Redesigning a minibinder against acetolactate synthase 2 small subunit

The binder covers the face of a β-sheet, its adjoining loops and a short helix near the C-terminus of the target, acetolactate synthase 2 small subunit from Spongiibacter. It is a helical minibinder of 84 residues and meets this surface with its second and third helices.

Target sequence: MFNSEQRFLLHYRAGSLANVLERLKLHGYAVEKTNATFLQITLRLNSEEKLHQLQQIDAITAVSLAPMQSSIYK

Starting binder: SEKEIERLIKEVRKLIRELRRLKRKLEKAAKRNSSQIRQNIKMVDLTIEHAEEVIKSRDKTKLEEALIILKERRAKARYLLKNQ

A model of the two together, with the target as the first chain:
Amino acid sequence: MFNSEQRFLLHYRAGSLANVLERLKLHGYAVEKTNATFLQITLRLNSEEKLHQLQQIDAITAVSLAPMQSSIYK
Amino acid sequence: SEKEIERLIKEVRKLIRELRRLKRKLEKAAKRNSSQIRQNIKMVDLTIEHAEEVIKSRDKTKLEEALIILKERRAKARYLLKNQ
Repeated sequence: MFNSEQRFLLHYRAGSLANVLERLKLHGYAVEKTNATFLQITLRLNSEEKLHQLQQIDAITAVSLAPMQSSIYK
Repeated sequence: SEKEIERLIKEVRKLIRELRRLKRKLEKAAKRNSSQIRQNIKMVDLTIEHAEEVIKSRDKTKLEEALIILKERRAKARYLLKNQ
């Protein structure tokens, strides 16, 4: 399935960055970076269970697996 | 300079066209596959929307960011189509 943390891209509703970051912080997600021009947050996850929990956050409008440098997935 | 900005806009538009073509292929794949492909399609749409606003801004730094982000979306879309 997976042997290391995966990077995910979250798109958030305009104006909700602070709220989303607070929700992620409270639930212990590891935020790697943000991009305010594209309304994106990059974070690392180590389980699919946490991914399902992320999708329940109302202000998150889309979630995608980030591109990775991994020979396993090419 | 204006020449540099025009060059960046041309490149951003080229990537948007490529992503629209890849999106149509992803939509065909979504008939047979998971919510992850549908989420990627949503992400492509949102990314294109923001990139078009960046073109209007004519901000060199934002255009350079857009190129990076659009290329990442292109790589992800290609990966999903190859490994569906």

Nothing here is measured: the structures are predicted, and each verdict on binding comes from scoring those predictions. Every round alters the working design, the best binder so far, and is compared with it.

1. With Y79→E in helix 3, predicted affinity increases. The tyrosine lay against target Y73, whereas the glutamate hydrogen-bonds to the backbone of target M68, and binder A75 now rests on target P67. An exposed loop backbone plausibly suits a hydrogen-bond acceptor better than an aromatic ring. The change enters the working design.

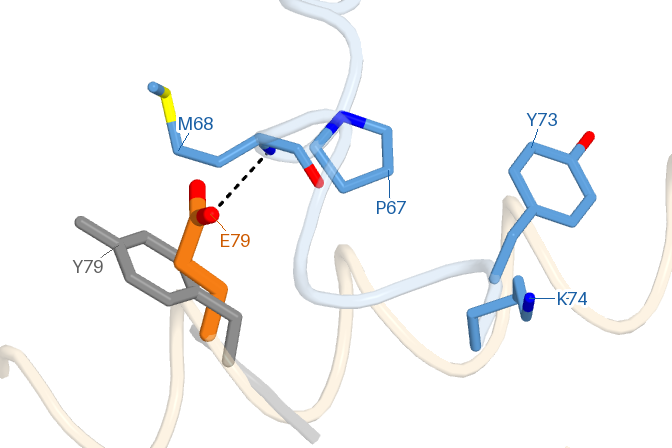
Y79→E near target P67, M68, Y73 and K74, with the old side chain gray, the new one orange and target residues blue. Only one of the repeated predictions is pictured each time, with dashes for its possible hydrogen bonds; the discussion ignores those that don't recur across predictions.

2. Q36→R, A66→K and E72→K together score far below the working design, and no reliable complex is predicted. Binder Q36 only grazed target L65, but A66 sat against target F38 and E72 against target P67 and I72. Lysine may crowd the first of these close contacts, and it reverses the charge at the second.

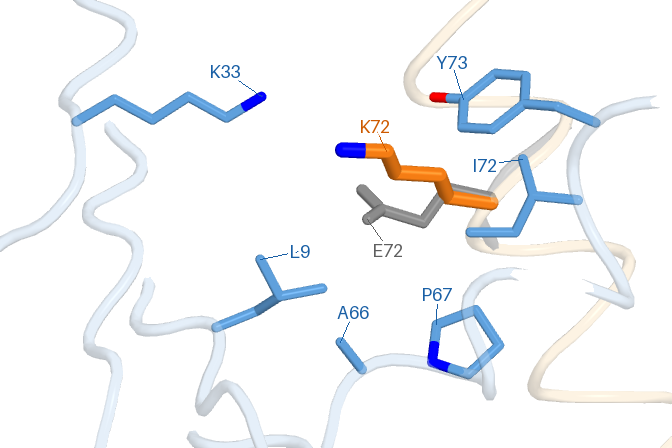
E72→K overlaid on the earlier pose, with target L9, K33, A66, P67, I72 and Y73.

3. After Q39→L, N40→Q and K62→N, the modelled interface deteriorates sharply, leaving the binder's placement uncertain. In helix 2, Q39 hydrogen-bonded to the backbone of target V63 and N40 to target S64; in helix 3, K62 leaned on target T37. Leucine's side chain cannot hydrogen-bond, though any of the changes could be responsible.

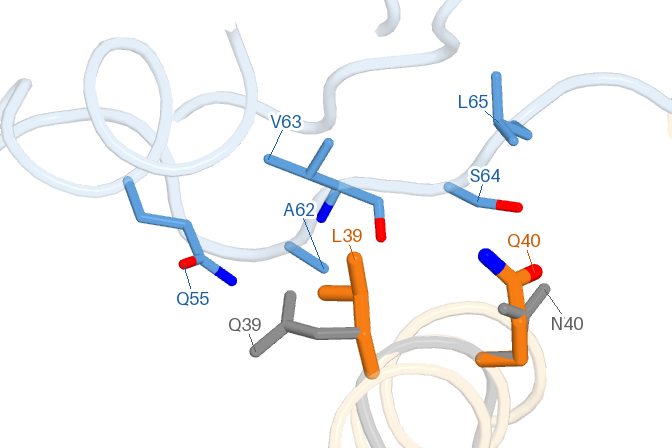
Q39→L and N40→Q overlaid on the earlier pose, with target Q55 and A62 through L65.

4. The combination N40→K, I69→Y and E72→A is predicted to be strongly deleterious, and the binder has no well-defined position. It lengthens the partner of target S64, puts a bulky ring where isoleucine met target F38, and trims the side chain lying on target P67 and I72. These effects cannot be separated here.

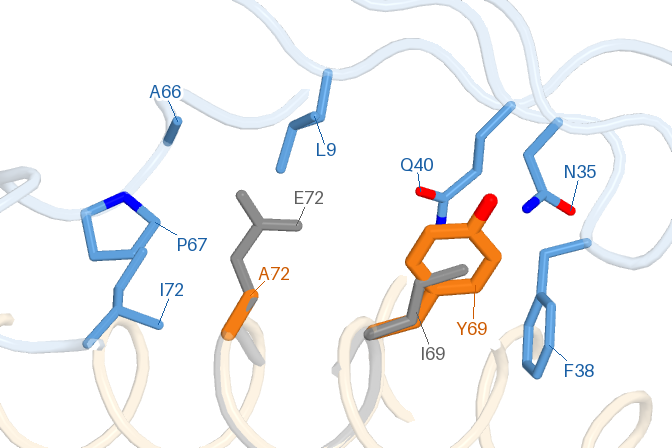
I69→Y and E72→A overlaid on the earlier pose, with target residues including L9, F38, P67 and I72.

5. K31→A, N40→R and I68→G give a design far inferior by the score. R40 keeps the hydrogen bond to target S64 and adds one to the backbone of target L65, but binder R73 shifts from S64 to target Q40, and A75 leaves target P67. Neither binder K31 nor I68 touched the target consistently. Arginine may displace R73, or glycine may destabilize helix 3.

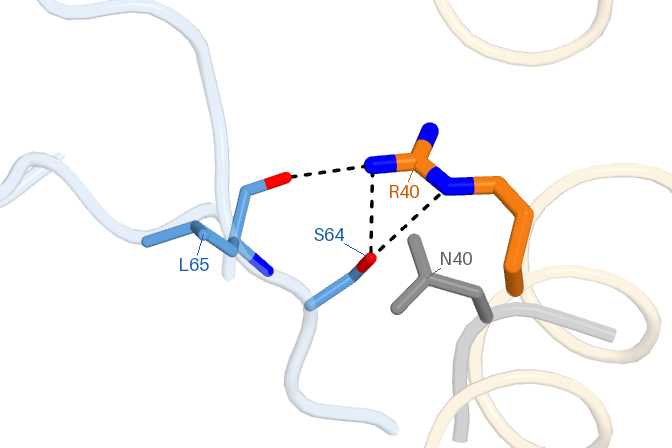
N40→R beside target S64 and L65.

6. Predicted affinity decreases steeply with A51→K, E72→M and A75→Q, and the complex cannot be modelled with confidence. Binder A51 lay against target F38, A75 against target P67, S71 and I72, and E72 against the same proline and isoleucine. Alanines let helices approach closely, so longer side chains may not fit, although the lost glutamate could equally matter.

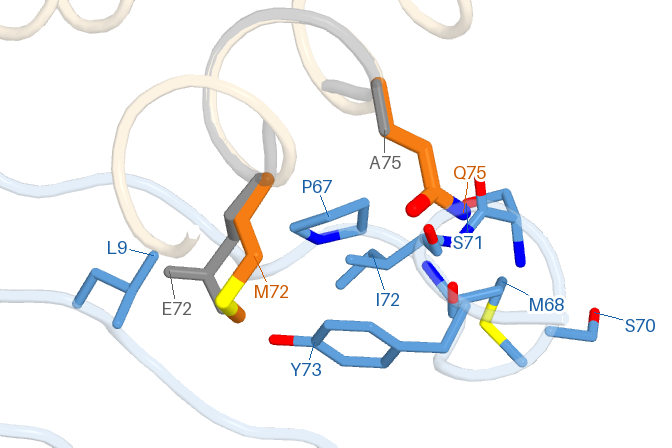
E72→M and A75→Q overlaid on the earlier pose, with target residues including P67, S71 and I72.

7. S35→N in helix 2 is predicted to be neutral. Serine and asparagine alike only brush target Q55, so exchanging these small polar residues at the rim alters little. The working design keeps serine.

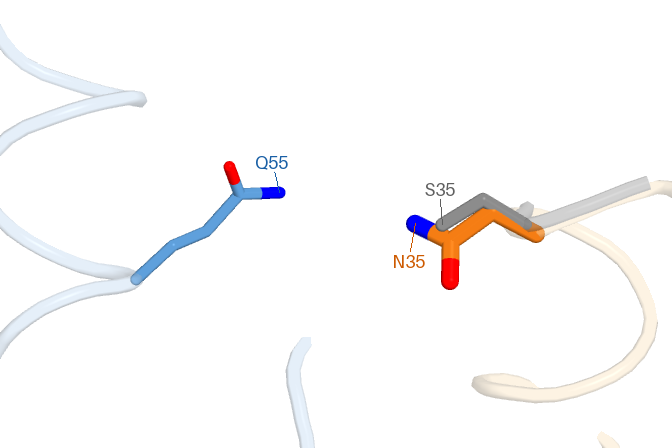
S35→N beside target Q55.

8. With H50→T, E65→N and E72→F, the modelled interface deteriorates greatly and no dependable arrangement emerges. Binder H50 hydrogen-bonded to target H11 and lay against target F38 and L39, while E65 hydrogen-bonded to target N35. Both become shorter, and an uncharged ring replaces the glutamate beside target P67 and I72.

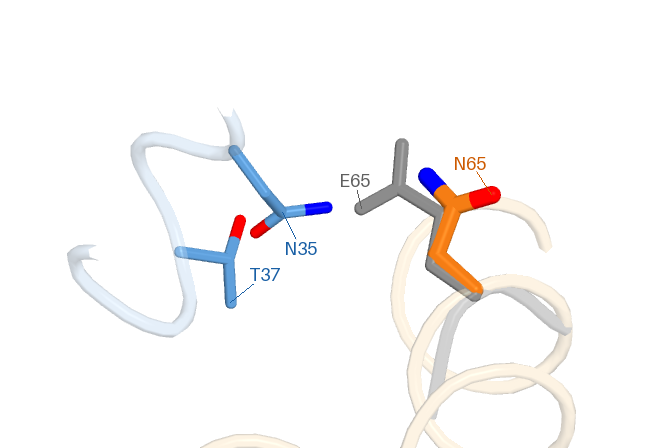
E65→N overlaid on the earlier pose, with target N35 and T37.

9. H50→T alone scores about level with the working design. Threonine gives up target H11 and L39 but lies against target T37 and F38, and binder K42 gains a hydrogen bond to the backbone of target T61. The histidine's hydrogen bond thus seems replaceable, and this change alone does not explain round 8. It is not carried forward.

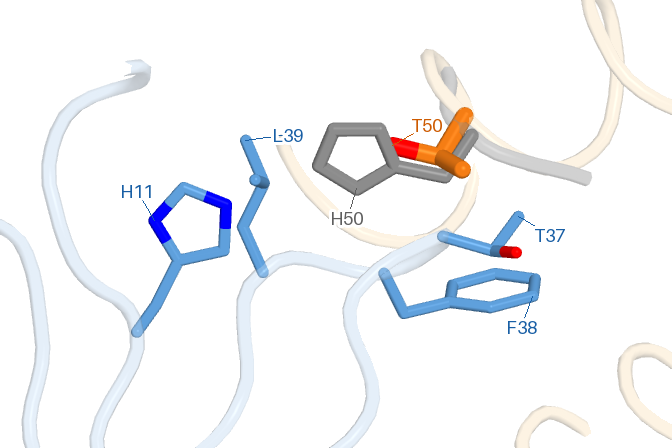
H50→T among target H11, T37, F38 and L39.

10. E72→S is predicted to be severely deleterious, enough by itself to leave the binder without a convincing placement. Serine lacks both the charge of glutamate and the reach to cover target P67 and I72. Since lysine, alanine, methionine and phenylalanine here all accompanied the same result, the site probably needs length and negative charge together.

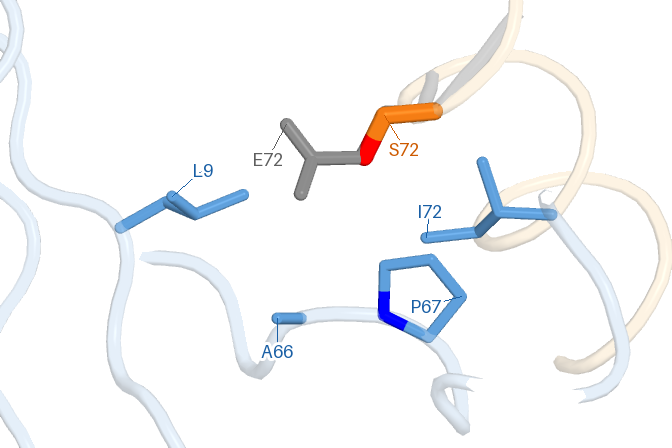
E72→S overlaid on the earlier pose, with target L9, A66, P67 and I72.

11. M43→Q, L46→S and E65→Q score far below the working design, with no trustworthy model of the complex. Binder M43 spread across target L9, H11, A62 and V63, and L46 covered H11. Polar replacements probably weaken this greasy patch on the sheet, though the loss of charge beside target N35 may contribute.

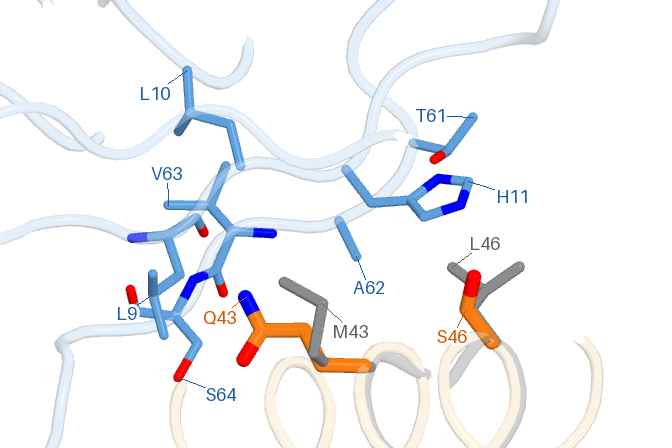
M43→Q and L46→S overlaid on the earlier pose, with target L9 through H11 and T61 through S64.

12. Under K28→A, I69→V and K76→A, the modelled interface improves. Position 28 in helix 1 stays clear of the target, V69 still meets target F38, and A76 keeps target P67 while releasing target L65. Binder K42 now hydrogen-bonds to the backbone of target T61, E65 moves from target N35 to T37, and E79 settles against target M68. Binder N40 loses its bond to target S64, and M43 its contact with target V63. Smaller side chains may let helix 3 seat better, but no change can be credited alone. All three enter the working design.

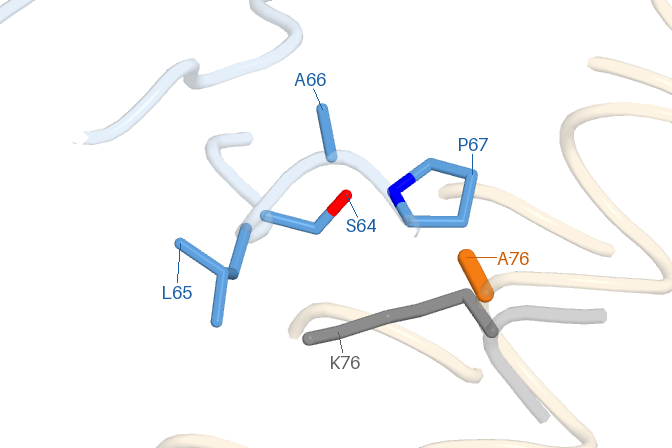
K76→A beside target S64, L65, A66 and P67.

13. Predicted affinity decreases with K42→E in helix 2. Lysine donated a hydrogen bond to the backbone of target T61 and lay on target A62. Glutamate cannot donate to a carbonyl and scarcely reaches A62, which may explain the decline. Binder E72 also trades its salt bridge with target R7 for one with target K33, and leaves target L9 and P67.

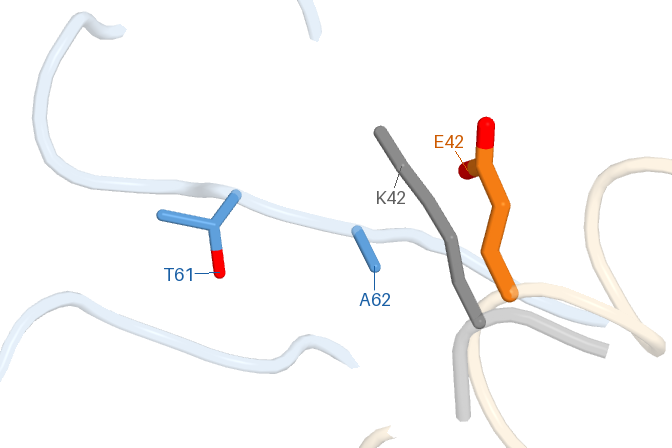
K42→E beside target T61 and A62.

14. A75→D is inferior by the score. Alanine nestled among target P67, S71 and I72, whereas aspartate only skims P67, and binder E72 loses target R7, L9 and I72. This snug, largely nonpolar niche seems to prefer a methyl group to a larger, polar side chain.

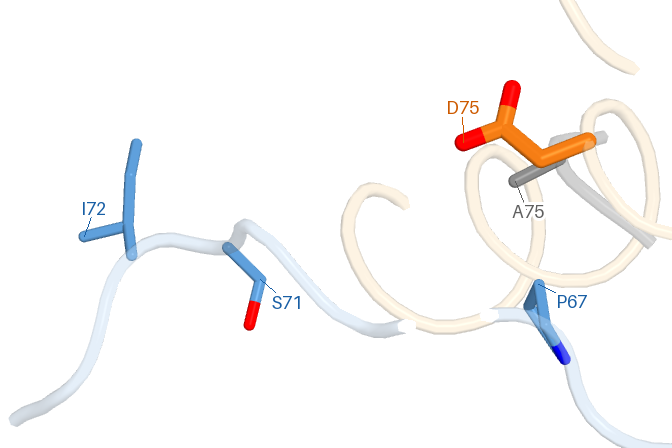
A75→D beside target P67, S71 and I72.

15. R73→N in helix 3 is predicted to be deleterious. Arginine reached across to hydrogen-bond with target S64, while the shorter asparagine only grazes target L9 and Q40. Binder N40 takes over the bond to S64, but E72 slips off target L9 and P67, and A75 off target S71. Arginine's reach may help hold this helix in place.

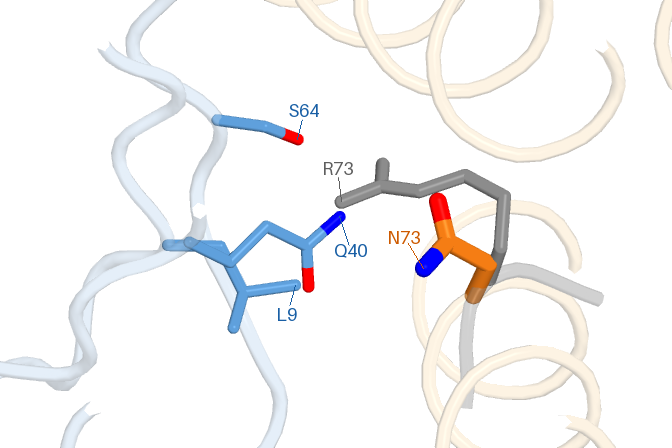
R73→N among target L9, Q40 and S64.

16. M43→L looks conservative, yet predicted affinity decreases sharply. Leucine keeps target L9 and A62 but exchanges target H11 for S64. Binder R73 loses its bond to that serine, and E72 parts from target R7 and L9. Taken with the glutamine of round 11, this suggests that the site wants a side chain both nonpolar and unbranched.

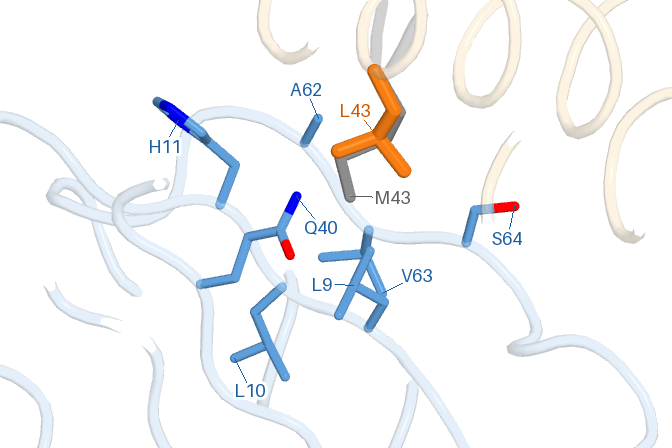
M43→L among target residues including L9, H11, A62 and S64.

17. H50→A, A75→S and E79→Y score far below the working design. A50 retains only target F38, and neither S75 nor Y79 holds a lasting contact. Gone are the hydrogen bonds from E79 to target S71 and the M68 backbone, and the fit of A75 against target P67, S71 and I72. Binder E72 also loses target R7, L9 and P67. Rounds 1 and 9 point toward the helix 3 changes, without isolating the cause.

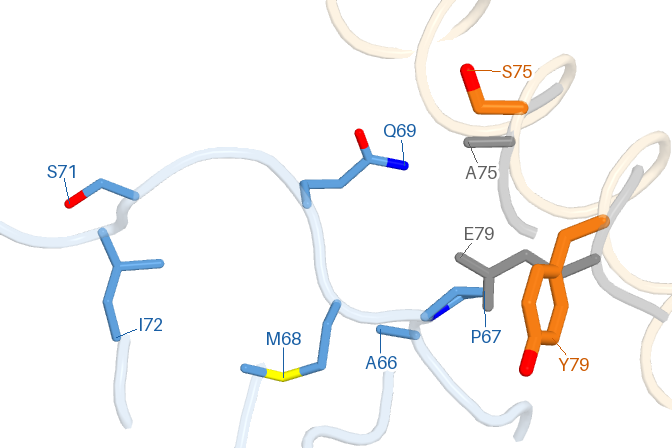
E79→Y and A75→S near target residues including P67, M68, S71 and I72.

18. With A51→R in helix 2, the modelled interface deteriorates greatly. Alanine lay against target F38, but arginine finds no stable partner. Binder H50 loses its bond to target H11, and K62 and E65 both leave target T37; new polar links to target K33 and K74 do not compensate. As with lysine in round 6, a long, charged side chain probably cannot fit beside the ring.

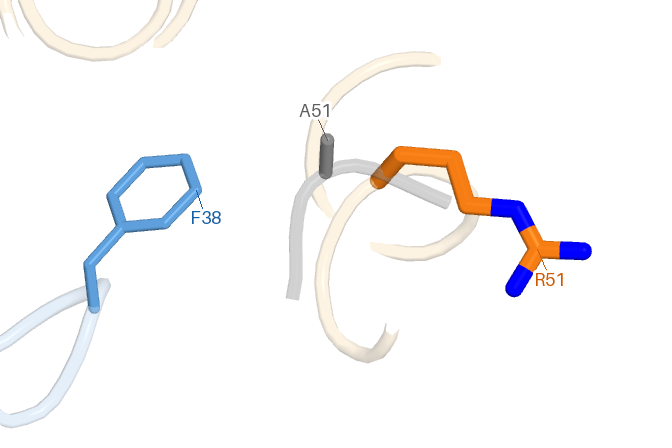
A51→R beside target F38.

19. L46→M, T47→I and A66→L are together far inferior by the score. M46 still covers target H11 and L66 still meets target F38, but I47 leaves that ring and only skims target Q40. Binder A51 also loses F38, and H50 trades target H11 and L39 for the backbone of target T37. Added bulk may push F38 out of its cradle, though the changes are not tested singly.

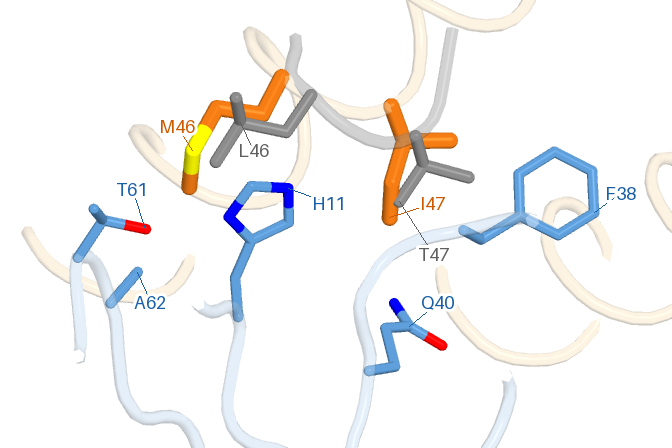
L46→M and T47→I near target H11, F38, Q40, T61 and A62.

The best design is that of round 12, carrying K28→A, I69→V, K76→A and Y79→E. It scores far above the starting binder, and its interface is predicted with confidence.

Final binder: SEKEIERLIKEVRKLIRELRRLKRKLEAAAKRNSSQIRQNIKMVDLTIEHAEEVIKSRDKTKLEEALIVLKERRAAARELLKNQ

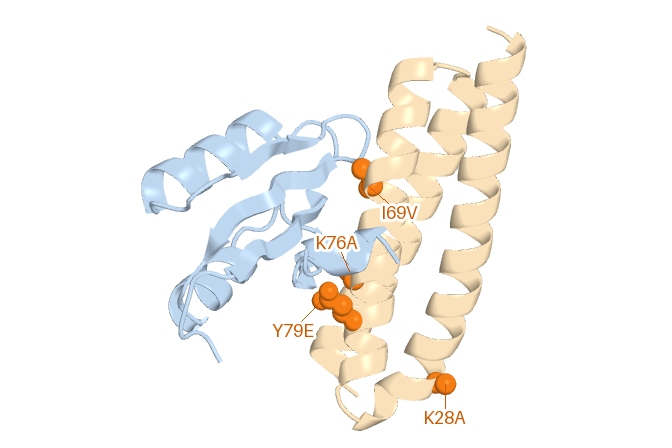
The final complex, with the target pale blue, the binder pale orange and side chains that differ from the start as orange spheres.

Around target F38, the predictions favor a cradle of modest side chains from binder T47, A51, V54, A66 and V69, completed by histidine at 50, where threonine also serves. On the sheet they favor flexible methionine at 43 over target L9, H11 and A62, with L46 beside it. Lysine at 42 and arginine at 73 supply hydrogen bonds to target T61 and S64, and Q39 binds the backbone of target V63.

Toward the target's C-terminus, the predictions favor glutamate at binder position 72, pairing with target R7 and lying on L9, P67 and I72. Binder alanines at 75 and 76 sit close against target P67, and glutamate at 79 binds target S71 and the M68 backbone. The predictions disfavor replacing binder E72 or M43, reversing the charge at 42, shortening R73, and adding bulk or charge at 51 and 75.